Nanobody mutations against the chaperone modulatory protein CbpM

The target was the chaperone modulatory protein CbpM from Paracoccus.

Target sequence: MTQPHYTLTQTLESVGGLTSEQLERYISAGVVVPVQSEQGPLFREIDLARLNLVVDLAEGYHLDEEALALVLSLVDQLHGLRGDMRAILDAVAREPVETRVRLKAAIREVRVVTR

Starting nanobody, numbered sequentially along the chain: DVQLVESGGGLVQPGGSLRLSCAASGRSISDFYMGWFRQAPGKEREFIGAIGKFGGSTYYAVSEKGRFTISRDNSKNTLYLQMNSLRPEDTAVYYCAADGGPYIGRSADDWDYWGQGTLVTVSS

Co-folded model of the target and the binder:
């Protein structure tokens, strides 16, 4: 099965504080880019997470849409880096114990030097 | 890092209400996405909803329609789940969780810290 997709109505019901007018503005500004379908726009799970963050930031701070887009871009980079790190750690976990011990020591040495 | 302890579970009649609490210690709940999951017997943990760490906006599983409300009190370092119009199918162990990631995860595997759970039984 493909990843779940959500209709516009489901998205508005899931993301607290999101209005139809706000969602239209966020789509127009490129904050989220829904998948177009015969049923209208469909939103992926990551799109719902992006909308939740944007609404939460707007409630916590007075940011214009350009600032929200900039913040979201930085958050996307952070999210990707964290995902890459998890993938690296999962790969290391499959290595023999000797290799894992050596890598841990090498990583610790690098972090001490960069302090 | 953060320790989470749920309370407020118990036996309740169908149609009743119950408020769960999640007391946190070690770190402030404002540093995390805070959320609720539940696990019915023989089923996987199911995401209920979460509250944002910046403005306190709420996010609910699409399948949950207005019966549950998530809130927090940062001064008490406590997360709440208000459950209304309870049904027998709401019987489950309810878990509090904290996620330090930049986006809310919907899978239990995305959440870093967990409480021990509190049992809610909905039965006449």
């Amino acid at each position: 099965m493909t990843q779940p997709h959500y209709t516009l109505t489901q998205t508005l019901e899931s993301v607290g504080g999101l209005t139809s007018e706000q969602l239209e503005r966020y789509i127009s500004a490129g904050v989220v880019v829904p998948v177009q379908s015969e049923q209208g726009p469909l939103f992926r799970e990551i799109d719902l997470a992006r909308l939740n963050l944007v609404v939460d930031l707007a409630e916590g701070y007075h940011l214009d849409e350009e600032a929200l887009a900039l913040v979201l871009s930085l958050v996307d980079q952070l999210h990707g880096l964290r995902g890459d790190m998890r993938a690296i750690l999962d790969a290391v976990a499959r290595e023999p114990v000797e290799t894992r011990v050596r890598l841990k020591a090498a990583i610790r040495e690098v972090r001490v030097v960069t302090r | 890092d953060v320790q989470l302890v749920e309370s407020g579970g118990g036996l309740v009649q169908p149609g009743g209400s119950l408020r769960l609490s999640c007391a946190a210690s070690g770190r402030s709940i404002s540093d995390f996405y805070m959320g609720w999951f539940r696990q019915a017997p023989g089923k996987e943990r199911e995401f209920i909803g979460a509250i944002g760490k910046f403005g306190g906006s709420t996010y609910y599983a699409v399948s949950e329609k207005g019966r549950f409300t998530i809130s927090r009190d940062n001064s008490k370092n406590t997360l709440y789940l208000q459950m209304n119009s309870l049904r027998p199918e709401d019987t489950a162990v309810y878990y509090c969780a904290a996620d330090g990631g930049p986006y809310i995860g919907r899978s239990a595997d995305d959440w870093d810290y967990w409480g021990q759970g509190t049992l809610v039984t909905v039965s006449s």

All structures and binding effects described here were predicted by computation, and none was measured in an experiment.

The first mutant carried S57T in CDR2 and R106N in CDR3, and predicted binding was essentially unchanged. Binder T57 kept the serine's hydrogen bonds to target D56 and added packing against target V55 and E59. Binder N106 hardly reached target E45, where the arginine had rested. A gain may have offset a loss. The starting design remained the parent sequence.

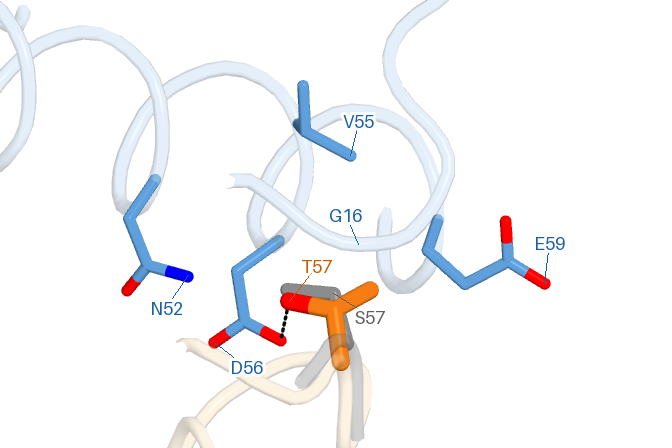
S57T near target V55, D56 and E59, with the old side chain in gray, the new one in orange and target residues in blue. The close-ups each come from a single predicted structure, whose polar contacts are dashed; the text follows the consensus of the predictions, so the two can differ.

With K53V and Y103F, the modelled interaction got weaker. Binder K53 had bonded to target D56 through its backbone, while binder Y103 had lain among target I46, A49, R50, L53, V75 and H79 and hydrogen-bonded to D76. The mutant could not be placed reliably. Losing the tyrosine hydroxyl was a plausible cause, though the mutations were not separated.

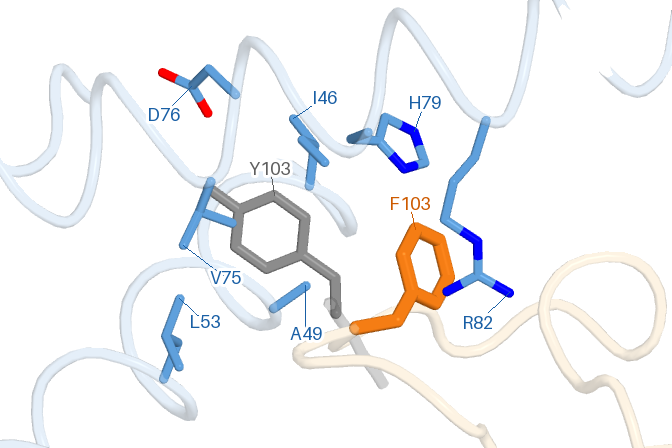
Y103F among target I46, A49, L53, V75, D76 and H79.

The pair G55N and G101Q came out behind in the prediction. In the parent sequence, G55 made backbone hydrogen bonds with target D56, and binder G101 only grazed target R82. No dependable arrangement emerged for the mutant, so the contacts could not show which mutation was responsible.

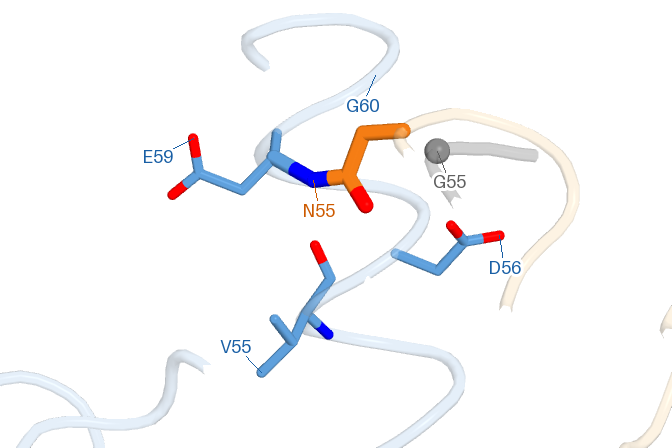
G55N beside target V55, D56, E59 and G60.

Combining Y59K with G100A reduced predicted binding. Binder Y59 had covered target S14, V15, L48 and N52, whereas binder G100 had scarcely met target R82. The mutant's position on the target was uncertain, but a charged lysine may have been a poor match for the partly hydrophobic patch under the tyrosine.

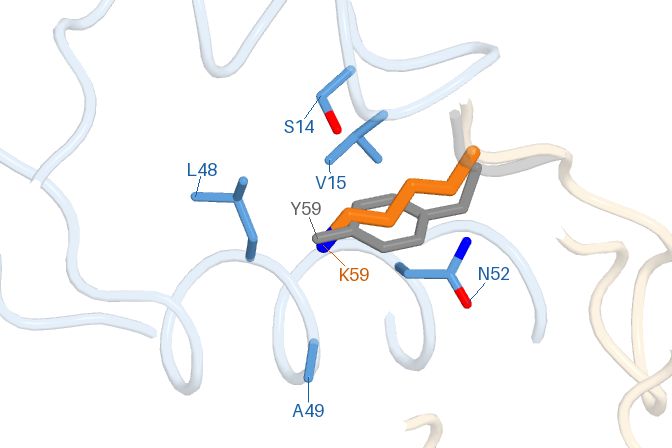
Y59K, laid onto the parent sequence's pose, near target S14, V15, L48 and N52.

S57Y together with Y103R made the modelled interaction much weaker, leaving no trustworthy structure. Both positions had hydrogen-bonded to target aspartates, binder S57 to D56 and binder Y103 to D76. A bulky tyrosine may have crowded the first site, and arginine may have replaced the ring's hydrophobic packing poorly at the second.

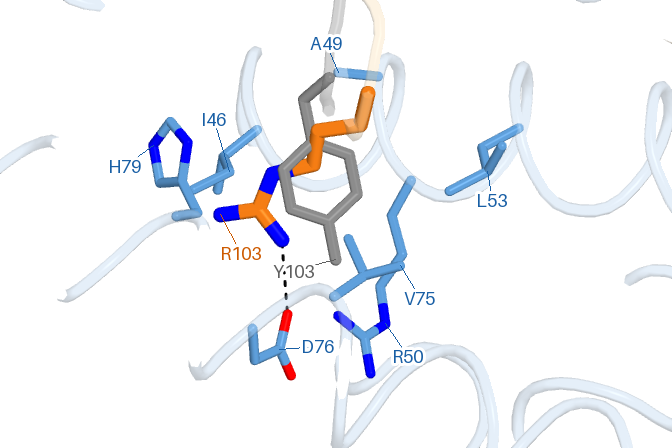
Y103R among target I46, A49, R50, L53, V75, D76 and H79.

The single CDR3 mutation D110E left predicted binding about the same. Neither acid held a lasting contact with the target, so the extra methylene apparently had little to affect. The mutation was not kept.

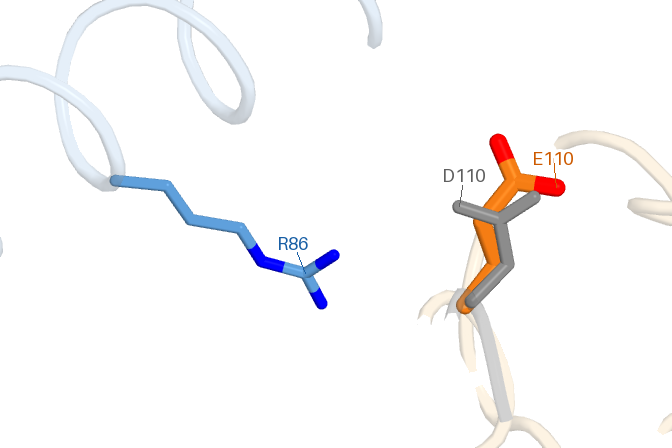
D110E shown with target R86.

A mutant bearing P102V and I104A in CDR3 came out roughly level in the prediction. Binder V102 rested on target V75 in place of the proline's partners, L78, H79 and R82. Binder A104 gave up the isoleucine's faint contact with target A49 and N52. Meanwhile binder R106 gained packing against target L48 and a hydrogen bond to N52, perhaps compensating. The parent sequence stayed as it was.

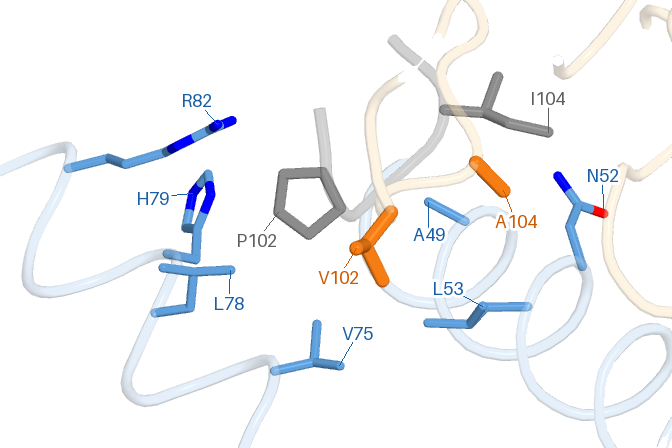
P102V and I104A near target A49, N52, V75, L78, H79 and R82.

When G55N was paired with P102F, predicted binding improved. Binder N55 kept a backbone hydrogen bond to target D56, bonded to that residue's backbone through its side chain, and packed against target D56 and E59. Binder F102 met target L78, H79 and R82 as the proline had, and its broader ring may have covered them more fully. Binder D99 and D112 also gained salt bridges to target R82. Neither mutation could be credited alone, although G55N was evidently tolerable in this pairing. Both entered the parent sequence.

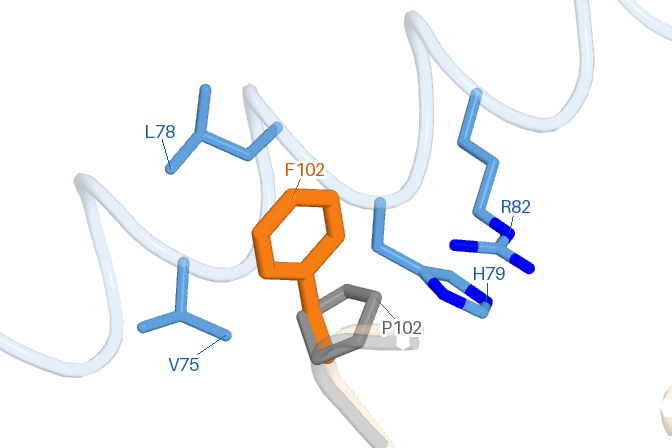
P102F beside target V75, L78, H79 and R82.

On that background, R106F came out ahead in the prediction. Binder R106 had by then formed a salt bridge and a backbone hydrogen bond with target E45. Phenylalanine gave these up and lay against target E45 and A49, suggesting that nonpolar coverage was worth more here than the charge pair. Elsewhere, binder S57 gained a backbone hydrogen bond to target N52, binder I104 settled against that same residue, and binder Y103 reached target L72. R106F was carried forward.

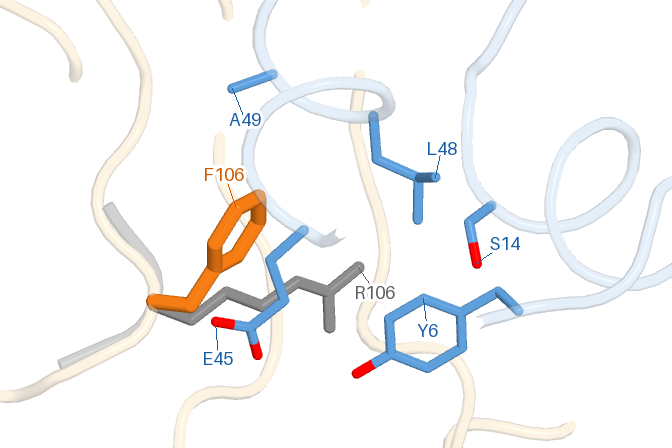
R106F near target E45, L48 and A49.

Y33H, in CDR1, greatly reduced predicted binding. The tyrosine had only brushed target N52 and L53, and the histidine just reached target D56, so direct contacts explained little. However, hydrogen bonds from binder N55 to the target D56 backbone and from binder S57 to target N52 disappeared, as did the salt bridge from binder D99 to target R82. Y33 may have supported the neighbouring loops.

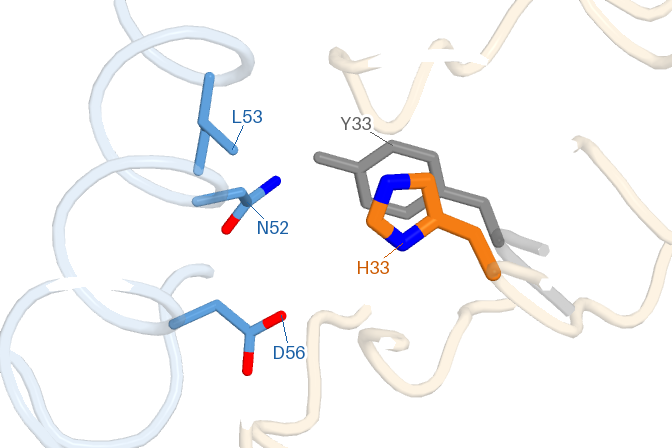
Y33H near target N52, L53 and D56.

After the mutation F106T, the modelled interaction got far weaker. The binder's phenylalanine had lain against target E45 and A49, and the threonine mutant yielded no reliable complex. A short, polar side chain probably could not cover the same surface.

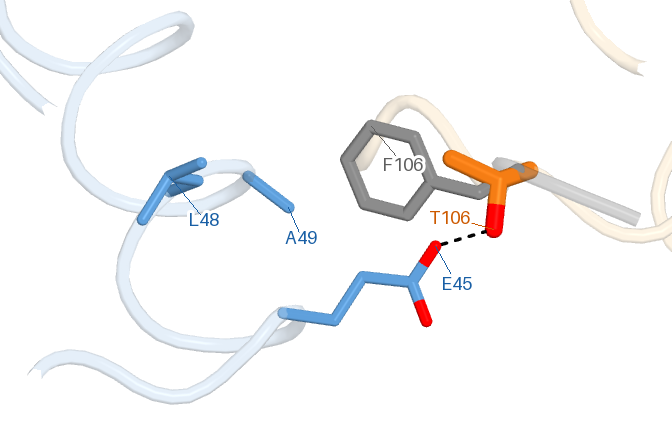
F106T beside target E45, L48 and A49.

The CDR2 mutation G52R fell far behind in the prediction. Binder G52 had made only marginal contact with target D56, and the mutant's placement was unresolved. Since this glycine adjoined the stretch of backbone that held D56, a long arginine may have crowded or reshaped the loop.

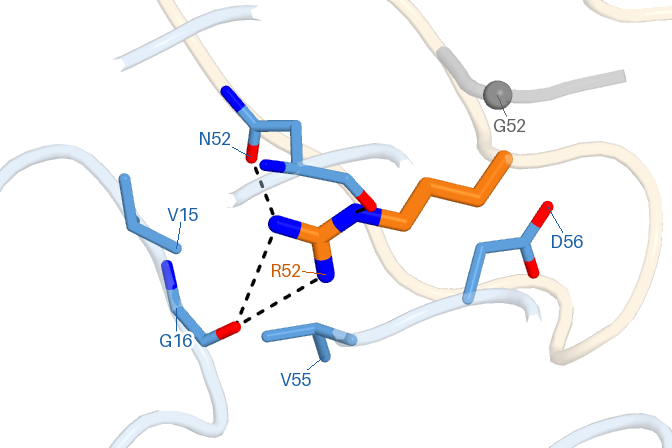
G52R near target V15, G16, N52, V55 and D56.

For N55R with I104V, predicted binding was sharply reduced. Binder R55 lay along target D56, E59 and G60 but lacked the asparagine's hydrogen bond to the D56 backbone. The shorter binder V104 lost its packing against target N52, and binder S57 lost its bond to that residue too. Binder Y59 and F102 also came away from target S14 and R82, respectively. Either mutation could have started this loosening, and neither was kept.

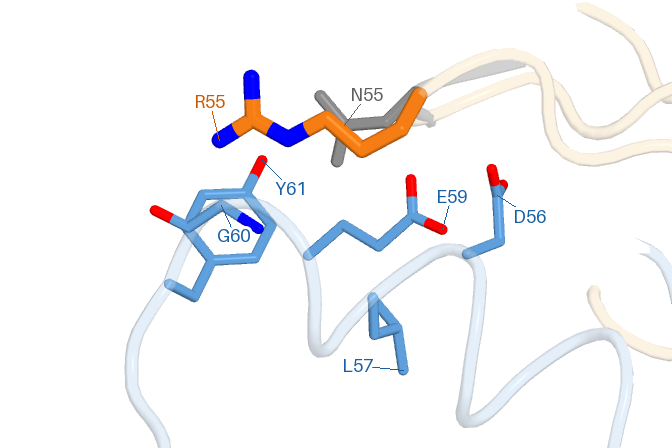
N55R beside target D56, E59, G60 and Y61.

Introducing F54I and Y59L into CDR2 made the modelled interaction stronger. Binder I54 kept the backbone hydrogen bond to target D56, while its packing shifted from target L53 and L57 to L57 and Y61. Binder L59 met target S14, V15, L48 and N52, just as the tyrosine had. Binder F102 gained contact with target H79 and binder F106 moved from target A49 to L48, though binder N55 lost its bond to the target D56 backbone. Smaller hydrophobic side chains may have let the loops seat better, but their separate contributions were unknown. This mutant became the parent sequence.

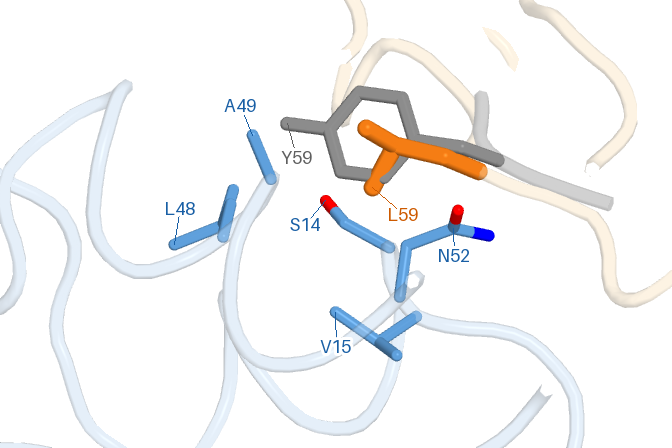
Y59L near target S14, V15, L48, A49 and N52.

G100R made no appreciable difference to predicted binding. Like the glycine, the binder's arginine only skimmed target R82, suggesting that this CDR3 position had room for a side chain but offered it no useful partner. It was not retained.

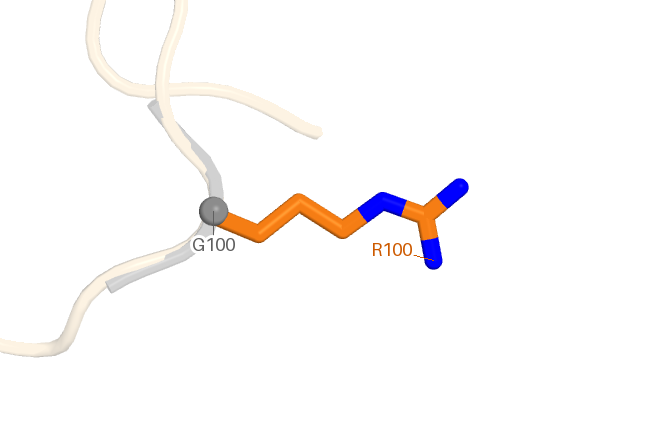
G100R, with no target residue close enough to be drawn.

The mutant with K53Y and I54K came out far behind in the prediction. Binder Y53 lost the backbone hydrogen bond to target D56. Binder K54 kept its own, but left target L57 and lay against G60 and Y61. Binder F102 traded target H79 and R82 for V75, and binder I104 lost target N52. A charge beside a hydrophobic patch, a disturbed hold on D56, or both could have been responsible.

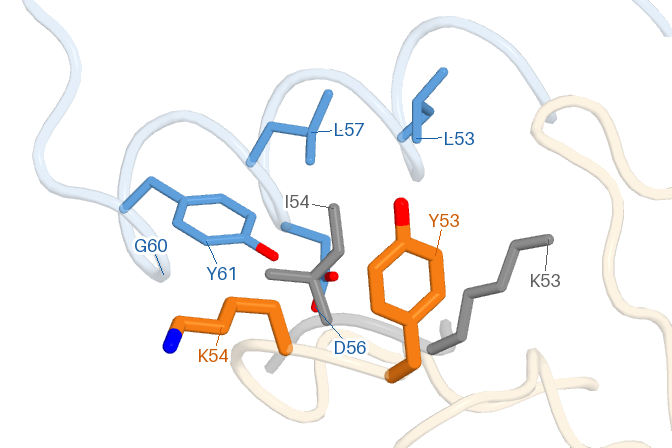
K53Y and I54K near target L53, D56, L57, G60 and Y61.

The best design overall carried F54I, G55N, Y59L, P102F and R106F. Its predicted binding was greatly improved over the start, and its interface was modelled with confidence.

Final sequence: DVQLVESGGGLVQPGGSLRLSCAASGRSISDFYMGWFRQAPGKEREFIGAIGKINGSTLYAVSEKGRFTISRDNSKNTLYLQMNSLRPEDTAVYYCAADGGFYIGFSADDWDYWGQGTLVTVSS

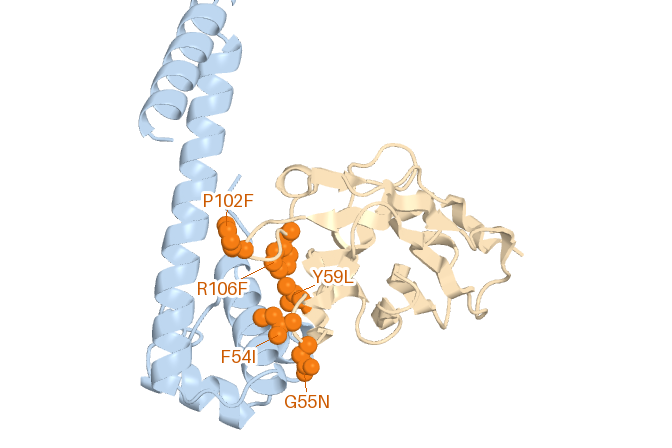
The whole final complex, with the target in pale blue, the binder in pale orange and side chains that differ from the start as orange spheres.

Taken together, the predictions favored a binder whose CDR2 backbone, from residue 53 to 57, hydrogen-bonded to target D56, helped by a small hydroxyl side chain at 57 and accompanied by asparagine at 55. Backbone bonds from binder T58 and Y60 to target G16 and S14 extended that edge. Around it, they favored aliphatic side chains at binder 54, against target L57 and Y61, and at binder 59, against target V15 and L48, although these were tested as a pair.

In CDR3 the predictions favored aromatic rings: F102 against target L78, H79 and R82, Y103 among the target's helical residues with a hydrogen bond to D76, and F106 against target E45 and L48, the only gain traced to a single mutation. Binder I104 covered target N52, and the binder's acidic D99 and D112 paired with target R82, with D112 also reaching R86. The predictions argued against histidine at binder 33, arginine at 52 and threonine at 106. Less certainly, because the evidence came from double mutants, they also argued against removing the Y103 hydroxyl or placing positive charges at binder 54, 55, 59 or 103.